# Shaping a minibinder for ribosome-binding factor A

The target is ribosome-binding factor A from Syntrophobacterales: MGGQRTERVADLIQKEVAYIIQRKVRDPRLVGITITAVRMSRDLKRATVFYCDTLGRHERSDIDAAFAKARTFIRRELAERVYLRYLPDLSFVYDDSFDYGEKIDLLLRKIHGNG

The starting binder has 79 residues: SEEEEDALDAFLDERIVTLIRDIQDHIDYRSDLAEAGIDPEVNRELARMYKEKHAEMQERLERLRERVRRRKEEQRRRQ

Predicted complex (target, then binder):
């Protein structure tokens, strides 16, 4: 029965990681990145942090490299900001849900434009 | 199916609203930094870029909601 606790921890991590990336990380490749969701493993040892590139200023590979470089720093900053018995390992994953919505939107404009 | 389309549209609506709120937070933060004289040229430009994205997302949300409204109108006419 870890759903409620994992959800609360996920919400906390989402807020704190977003703050750290926005206010503490100085890598310019992470400027314009938004944290959109966090999913926790049931044992709370792993956190999957979903992001999107709101400003679209950098290649995905550059953003992934920036996260890889910043991972240890982000985790250390997270440890200072949250009280958890086990600090989770962080994985950063691109959130493609907004790309999907854009595809649907473009299709709708094509349909209306043809009609 | 229509149930699957409705669920997808509700999911997208929620995600776009969340993104719009987060973009507004970025706008506020960068504007505050610029007003405080902290890298004001850079932070004003970032705030401007976020404002443009905010407007884009608002337009996408409106188009999504118009699609939903039209589908509900069509359903009502079928009854």

The target site spans a helical patch around Gln22 and Arg23, strand residues Ile33 to Ala37, a loop bearing Thr54, Leu55 and Arg57, and a helix from Ser97 to His112. Every structure and outcome here is computed, not measured. Each round swaps residues in the two-helix binder and compares the result with the current lead, initially the starting design, which the model cannot place reliably.

## Round 1: D25I and Y29W

Problem: Asp25 and Tyr29, in the binder's first helix, have no dependable contacts. What do D25I and Y29W do?

Solution: The variant is a poorer predicted binder and is dropped. Its placement stays uncertain, so contacts cannot explain why.

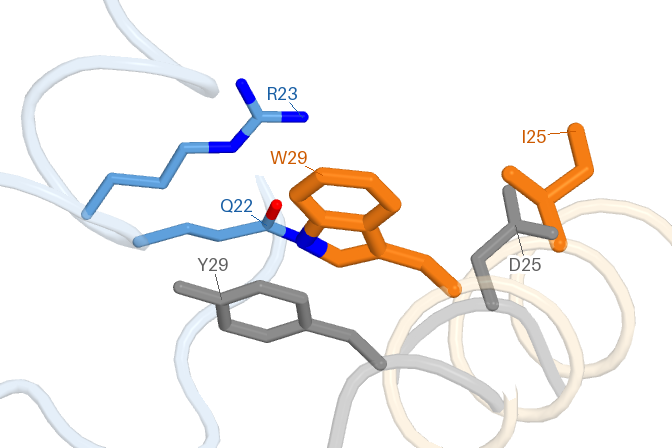
D25I and Y29W near target Gln22 and Arg23, with old side chains gray, new ones orange and target residues blue. Each close-up shows one of several predicted models, with close polar atoms joined by dashes; the text goes by what most predictions agree on, which may be fewer bonds.

## Round 2: I16T and M49V

Problem: Binder Ile16 and Met49, one in each helix, also lack established partners. How do I16T and M49V fare?

Solution: Together they are predicted to weaken binding. Again there is no reliable pose to interpret, and the starting design stays.

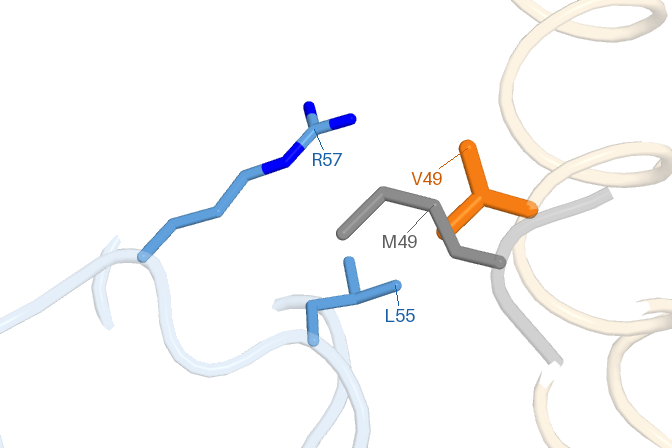
M49V near target Leu55 and Arg57.

## Round 3: L12Y and H26E

Problem: The first helix's Leu12 and His26 have no settled contacts either. What follows from L12Y and H26E?

Solution: This better predicted binder becomes the current lead, with a credible pose. Tyr12 rests against target Ser97, Tyr100 and Gly101, while Glu26 forms a salt bridge with target Arg23. Ring packing, charge pairing or both could be responsible.

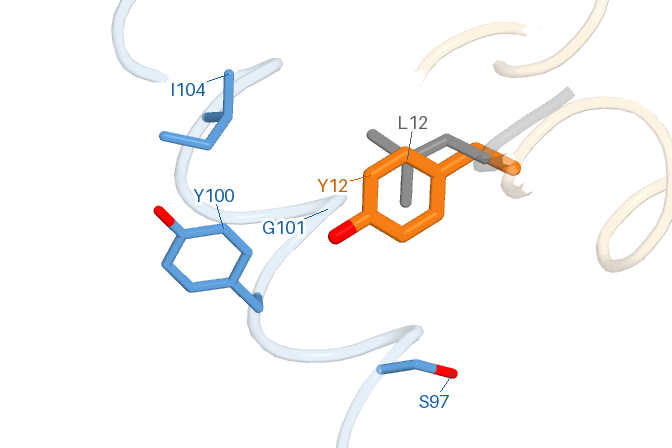
L12Y beside target Ser97, Tyr100, Gly101 and Ile104.

## Round 4: R15E

Problem: Binder Arg15, in the first helix, pairs with target Asp95 and lies against Phe98. What does R15E do?

Solution: It is predicted to weaken binding sharply and is rejected. The pose becomes unreliable, plausibly because a shorter, negative side chain repels Asp95 and covers less of Phe98.

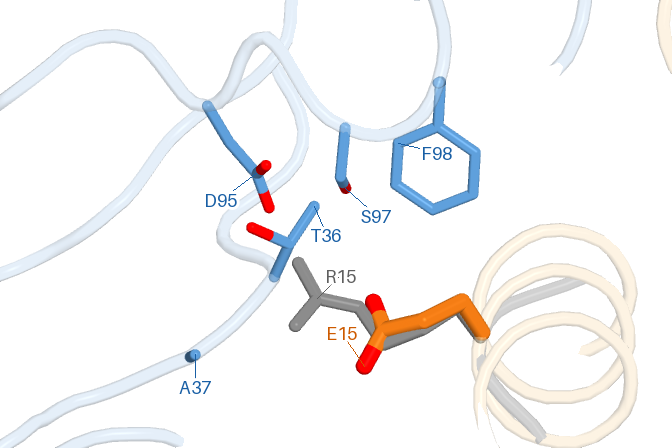
R15E laid onto the earlier design's pose, near target Thr36, Asp95 and Phe98.

## Round 5: R30Y and M49E

Problem: Binder Arg30 sits near a like charge, target Arg23, while Met49 touches target Leu55 and Arg57. How do R30Y and M49E fare?

Solution: The pair is predicted to strengthen binding and joins the current lead. Tyr30 only grazes target Gln22 and Arg23; Glu49 keeps the Leu55 contact and forms a salt bridge with Arg57. Both plausibly suit these positive patches, but their effects cannot be separated.

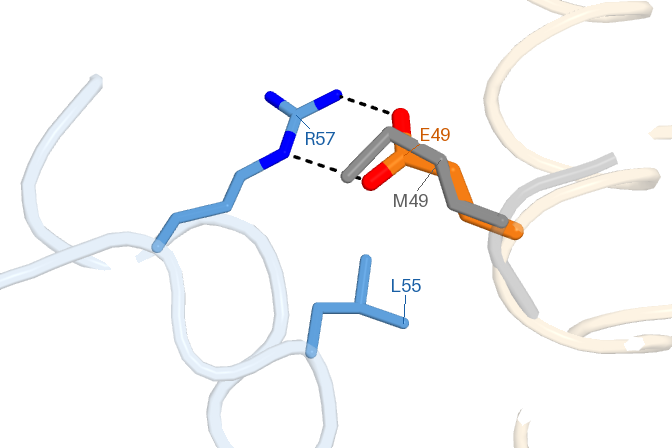
M49E beside target Leu55 and Arg57.

## Round 6: L8M

Problem: Binder Leu8, early in the first helix, makes no consistent contact. What does L8M change?

Solution: Predicted binding is about the same, so leucine stays. Met8 reaches target Tyr100, but binder Tyr12 loses Tyr100 and Ser97, which may cancel the gain.

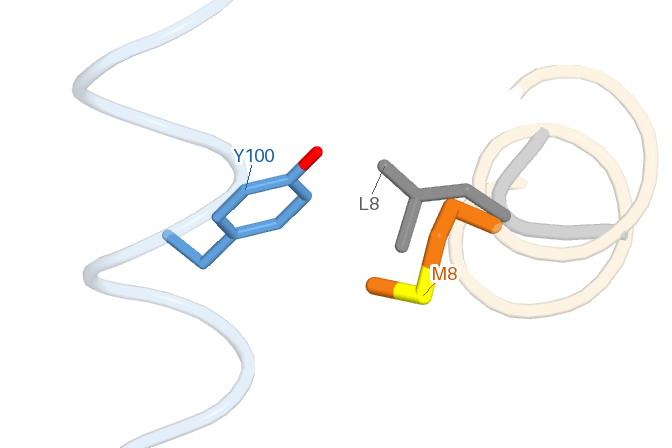
L8M near target Tyr100.

## Round 7: E49K and Y50L

Problem: In the binder's second helix, Glu49 engages target Leu55 and Arg57, and Tyr50 lies on Thr54 and Leu55. What about E49K with Y50L?

Solution: The result is a far poorer predicted binder, with no dependable pose, and is discarded. Lysine may repel Arg57 where glutamate attracted it, though this round cannot apportion blame.

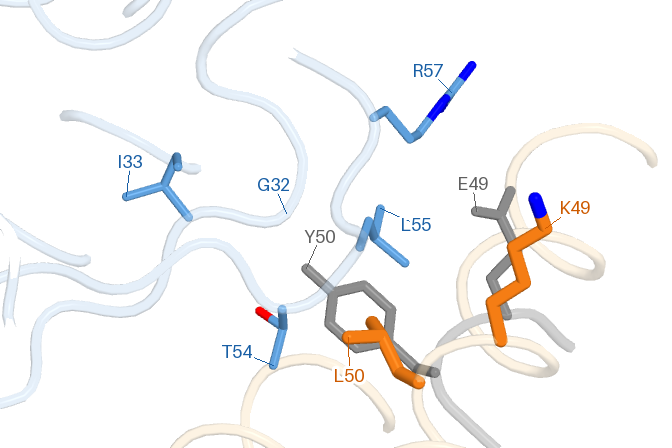
E49K and Y50L near target Thr54, Leu55 and Arg57.

## Round 8: Y29F

Problem: Binder Tyr29 now leans on target Arg23. What happens when Y29F removes its hydroxyl?

Solution: The swap is predicted to weaken binding, so tyrosine stays. Phe29 still touches Arg23. The hydroxyl may suit this polar patch, but the contacts do not explain the loss.

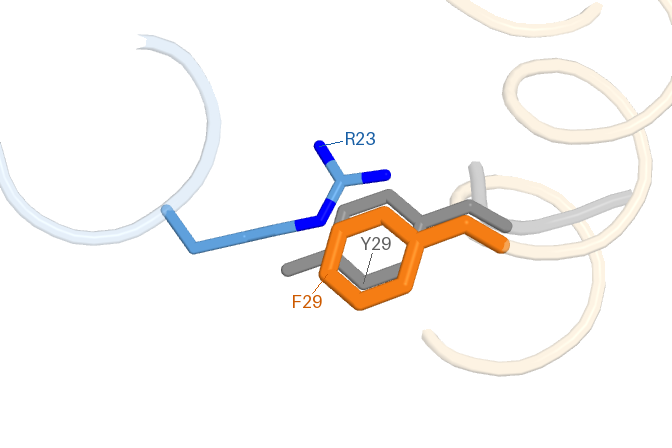
Y29F beside target Arg23.

## Round 9: L19S and D22Y

Problem: Midway along the binder's first helix, Leu19 touches target Thr34 and Phe98, and Asp22 touches Thr34. How do L19S and D22Y fare?

Solution: This much poorer predicted binder is set aside. Ser19 loses both partners and merely brushes target Thr36, while Tyr22 keeps Thr34. Lost hydrophobic packing is a likely cause, although the bulky tyrosine could contribute.

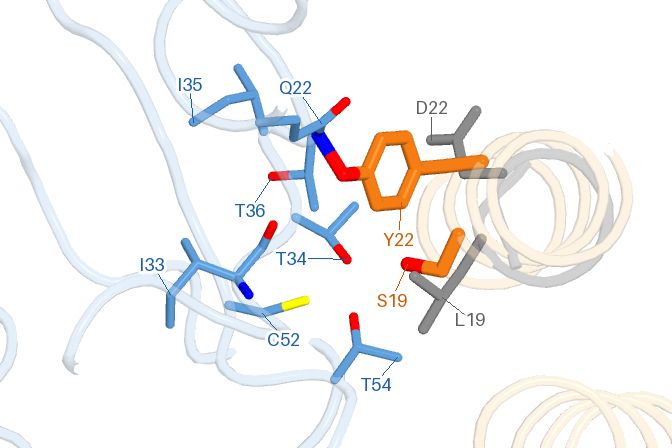
L19S and D22Y near target Thr34, Thr36 and Cys52.

## Round 10: Y29E

Problem: Binder Tyr29 still rests on target Arg23. What does a negative charge, Y29E, do here?

Solution: It is predicted to weaken binding greatly and is rejected. Glu29 touches Arg23 and forms a salt bridge with it, but binder Glu26 gives up its own and hydrogen-bonds to target Gln22. The salt bridge apparently just changes hands, at the cost of tyrosine's ring and hydroxyl.

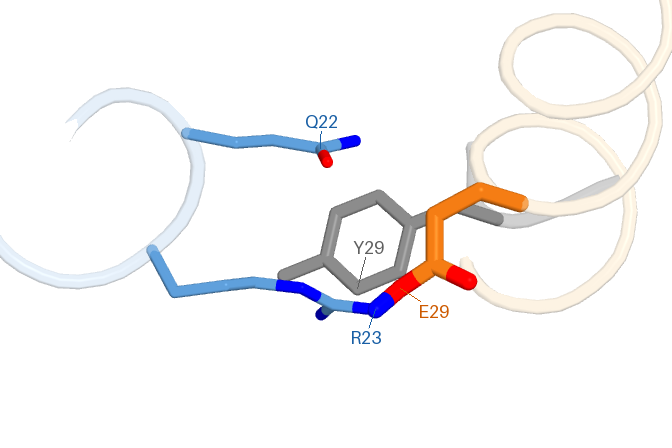
Y29E beside target Gln22 and Arg23.

## Round 11: D22L

Problem: Binder Asp22 lies against Thr34 on the target's strand. What does D22L do?

Solution: It yields a better predicted binder, now the current lead. Leu22 keeps the Thr34 contact, probably covering it without the cost of burying a charge. Binder Leu19 gains target Cys52, Tyr29 gains target Gln22, and Glu26 trades its salt bridge for a hydrogen bond to Gln22. Binder Tyr12 loses target Ser97 and Tyr100.

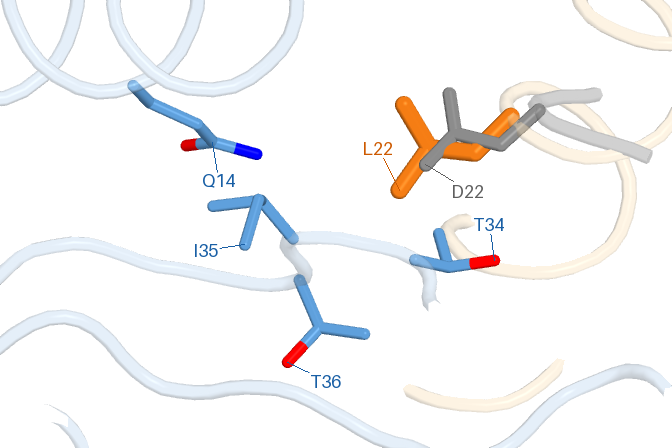
D22L near target Gln14, Thr34, Ile35 and Thr36.

## Round 12: L8M and E73R

Problem: Binder Leu8 now touches target Tyr100, while Glu73, late in the second helix, has no steady partner. What about L8M with E73R?

Solution: Predicted binding hardly moves, and neither swap is kept. Met8 touches Tyr100 as leucine did, and Arg73 finds no lasting contact.

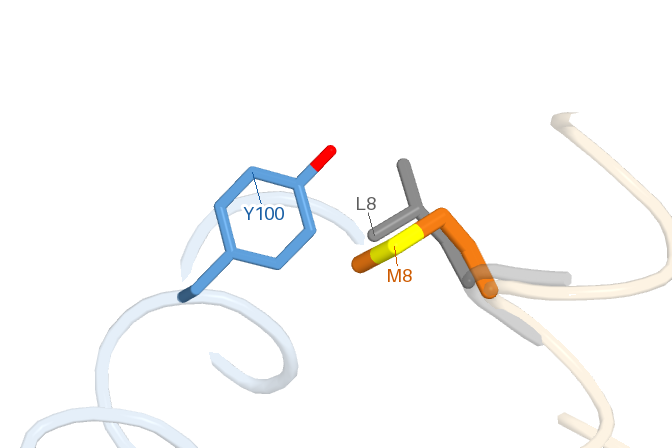
L8M beside target Tyr100.

## Round 13: I23N

Problem: From the first helix, binder Ile23 presses on target Thr54. How does I23N fare?

Solution: The variant is a poorer predicted binder, so isoleucine stays. Asn23 scarcely reaches Thr54, binder Leu19 loses target Thr34 and Cys52, and binder Tyr29 loses target Gln22. Binder Glu26 regains its salt bridge, but that seems not to offset the looser packing.

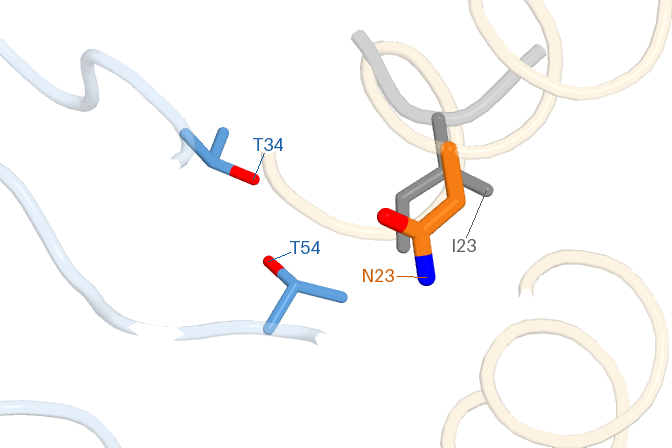
I23N near target Thr34 and Thr54.

## Round 14: R67Y

Problem: In the second helix, binder Arg67 pairs with target Asp105 and touches Leu108. What does R67Y change?

Solution: Predicted binding is essentially level, and arginine stays. Tyr67 keeps Leu108, but the Asp105 salt bridge goes, as does one between binder Arg60 and target Glu102. Ring packing may compensate, or these bridges may contribute little.

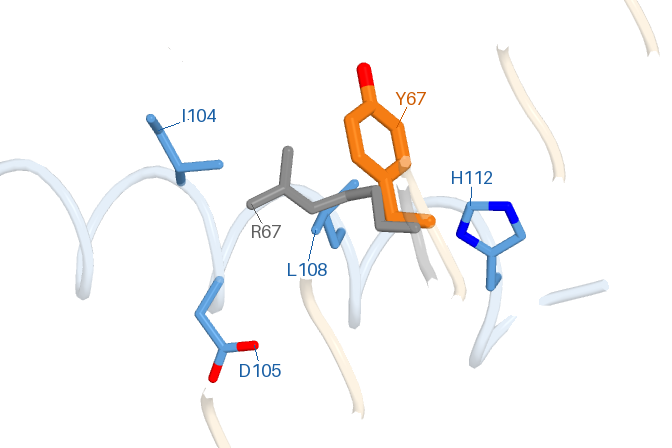
R67Y near target Ile104, Asp105, Leu108 and His112.

## Round 15: L46V and R60K

Problem: In the binder's second helix, Leu46 skims target Val31, Leu55 and Arg57. Arg60 hydrogen-bonds to the target's Phe98 backbone and lies against Glu102, forming a salt bridge. What do L46V and R60K do?

Solution: They are predicted to weaken binding and are dropped. Val46 settles on Val31, but Lys60 holds no steady contact. Lysine may lack the reach and hydrogen-bonding geometry needed, though neither swap is tested alone.

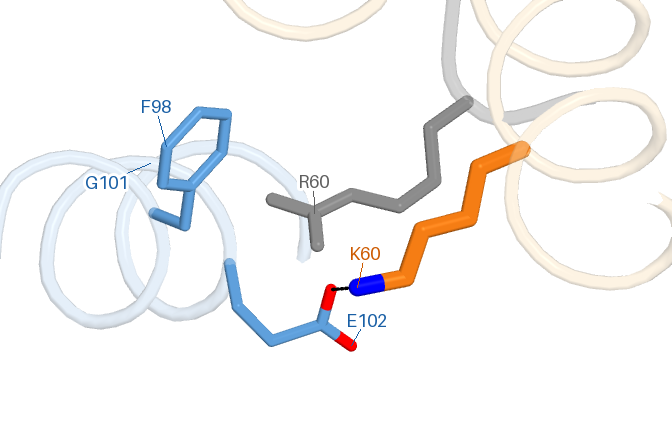
R60K near target Phe98, Gly101 and Glu102.

## Round 16: L8F

Problem: Binder Leu8 touches target Tyr100. What happens with an aromatic ring, L8F?

Solution: The swap is predicted to strengthen binding and enters the current lead. Phe8 spreads over target Tyr100, Gly101 and Ile104. Binder Tyr12 and Met57 gain target Phe98, and binder Arg63 gains packing on target Asp105. Glycine has no side chain, probably leaving a hollow that a ring fills better than leucine or methionine.

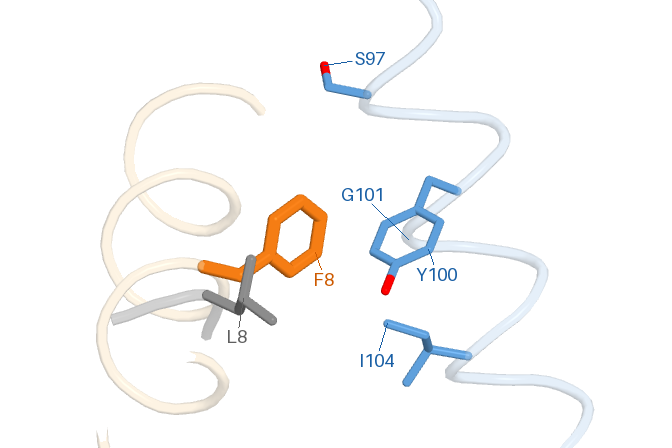
L8F beside target Ser97, Tyr100, Gly101 and Ile104.

## Round 17: L64F

Problem: Binder Leu64, in the second helix, has no regular target contact. How does L64F fare?

Solution: It gives a poorer predicted binder and is not kept. Phe64 finds no partner, while binder Phe8 loses target Gly101 and binder Met57 loses target Phe98. Binder Glu56 also moves away from target Glu102, a like charge. The added bulk may disturb how the helices sit.

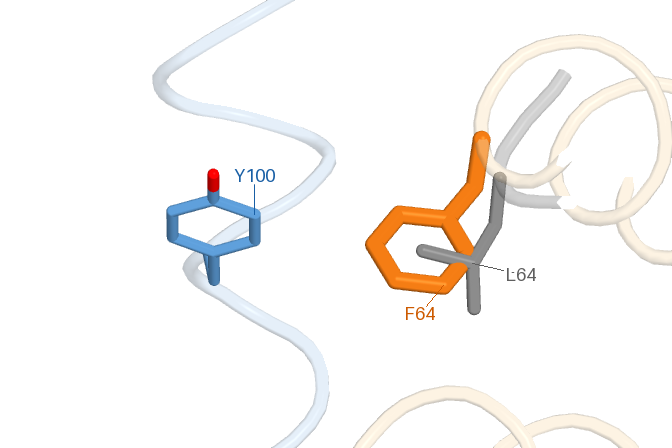
L64F with target Tyr100.

## Round 18: Y50L

Problem: Binder Tyr50 lies on target Thr54 and Leu55. What does Y50L do alone?

Solution: Predicted binding is about unchanged, so tyrosine stays. Leu50 keeps only Leu55, binder Glu26 shifts its hydrogen bond from target Gln22 to Thr34, and binder Arg63 touches target Arg109. This tolerance points to E49K as the trouble in round 7, although the current lead has changed since.

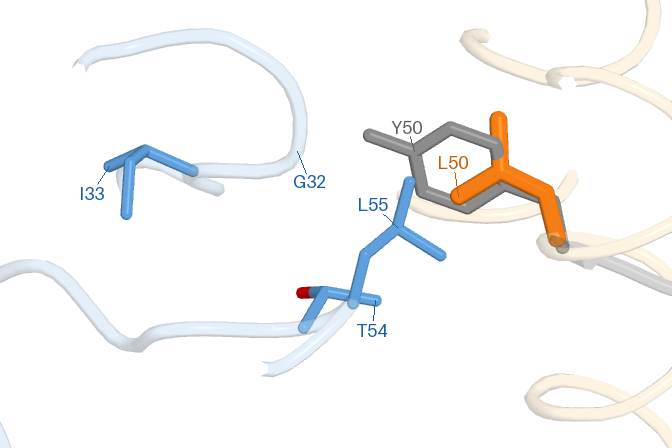
Y50L near target Gly32, Ile33, Thr54 and Leu55.

## What this target wants

The best design comes from round 16 and carries L8F, L12Y, D22L, H26E, R30Y and M49E. It is a far better predicted binder than the start, with a confidently modelled interface.

Final sequence: SEEEEDAFDAFYDERIVTLIRLIQDEIDYYSDLAEAGIDPEVNRELAREYKEKHAEMQERLERLRERVRRRKEEQRRRQ

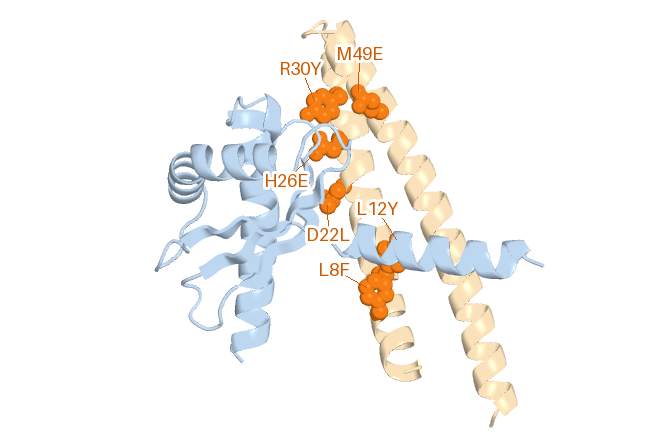
The final complex, with the target pale blue, the binder pale orange and side chains that differ from the start as orange spheres.

The predictions favor aromatic rings at binder positions 8 and 12, covering the target helix around Phe98, Tyr100 and Gly101. They favor aliphatic residues at binder 19, 22 and 23, against target Thr34, Cys52 and Thr54, and tyrosine at binder 29, against target Gln22 and Arg23.

Around that core, the favored polar residues are binder Arg15, which finishes on target Phe98 and the Thr36 backbone, binder Glu26 by target Gln22, binder Glu49 opposite target Arg57, and binder Arg60 by target Phe98 and Glu102. Support for positions 12, 19, 26, 49 and 60 comes from paired swaps and is less certain. Binder positions 50 and 67 appear more forgiving.

The predictions argue against reversing charge at binder 15 or 49, putting small polar residues at 19 or 23, adding bulk at 64, and giving up Tyr29 for a salt bridge that a neighbor can already make.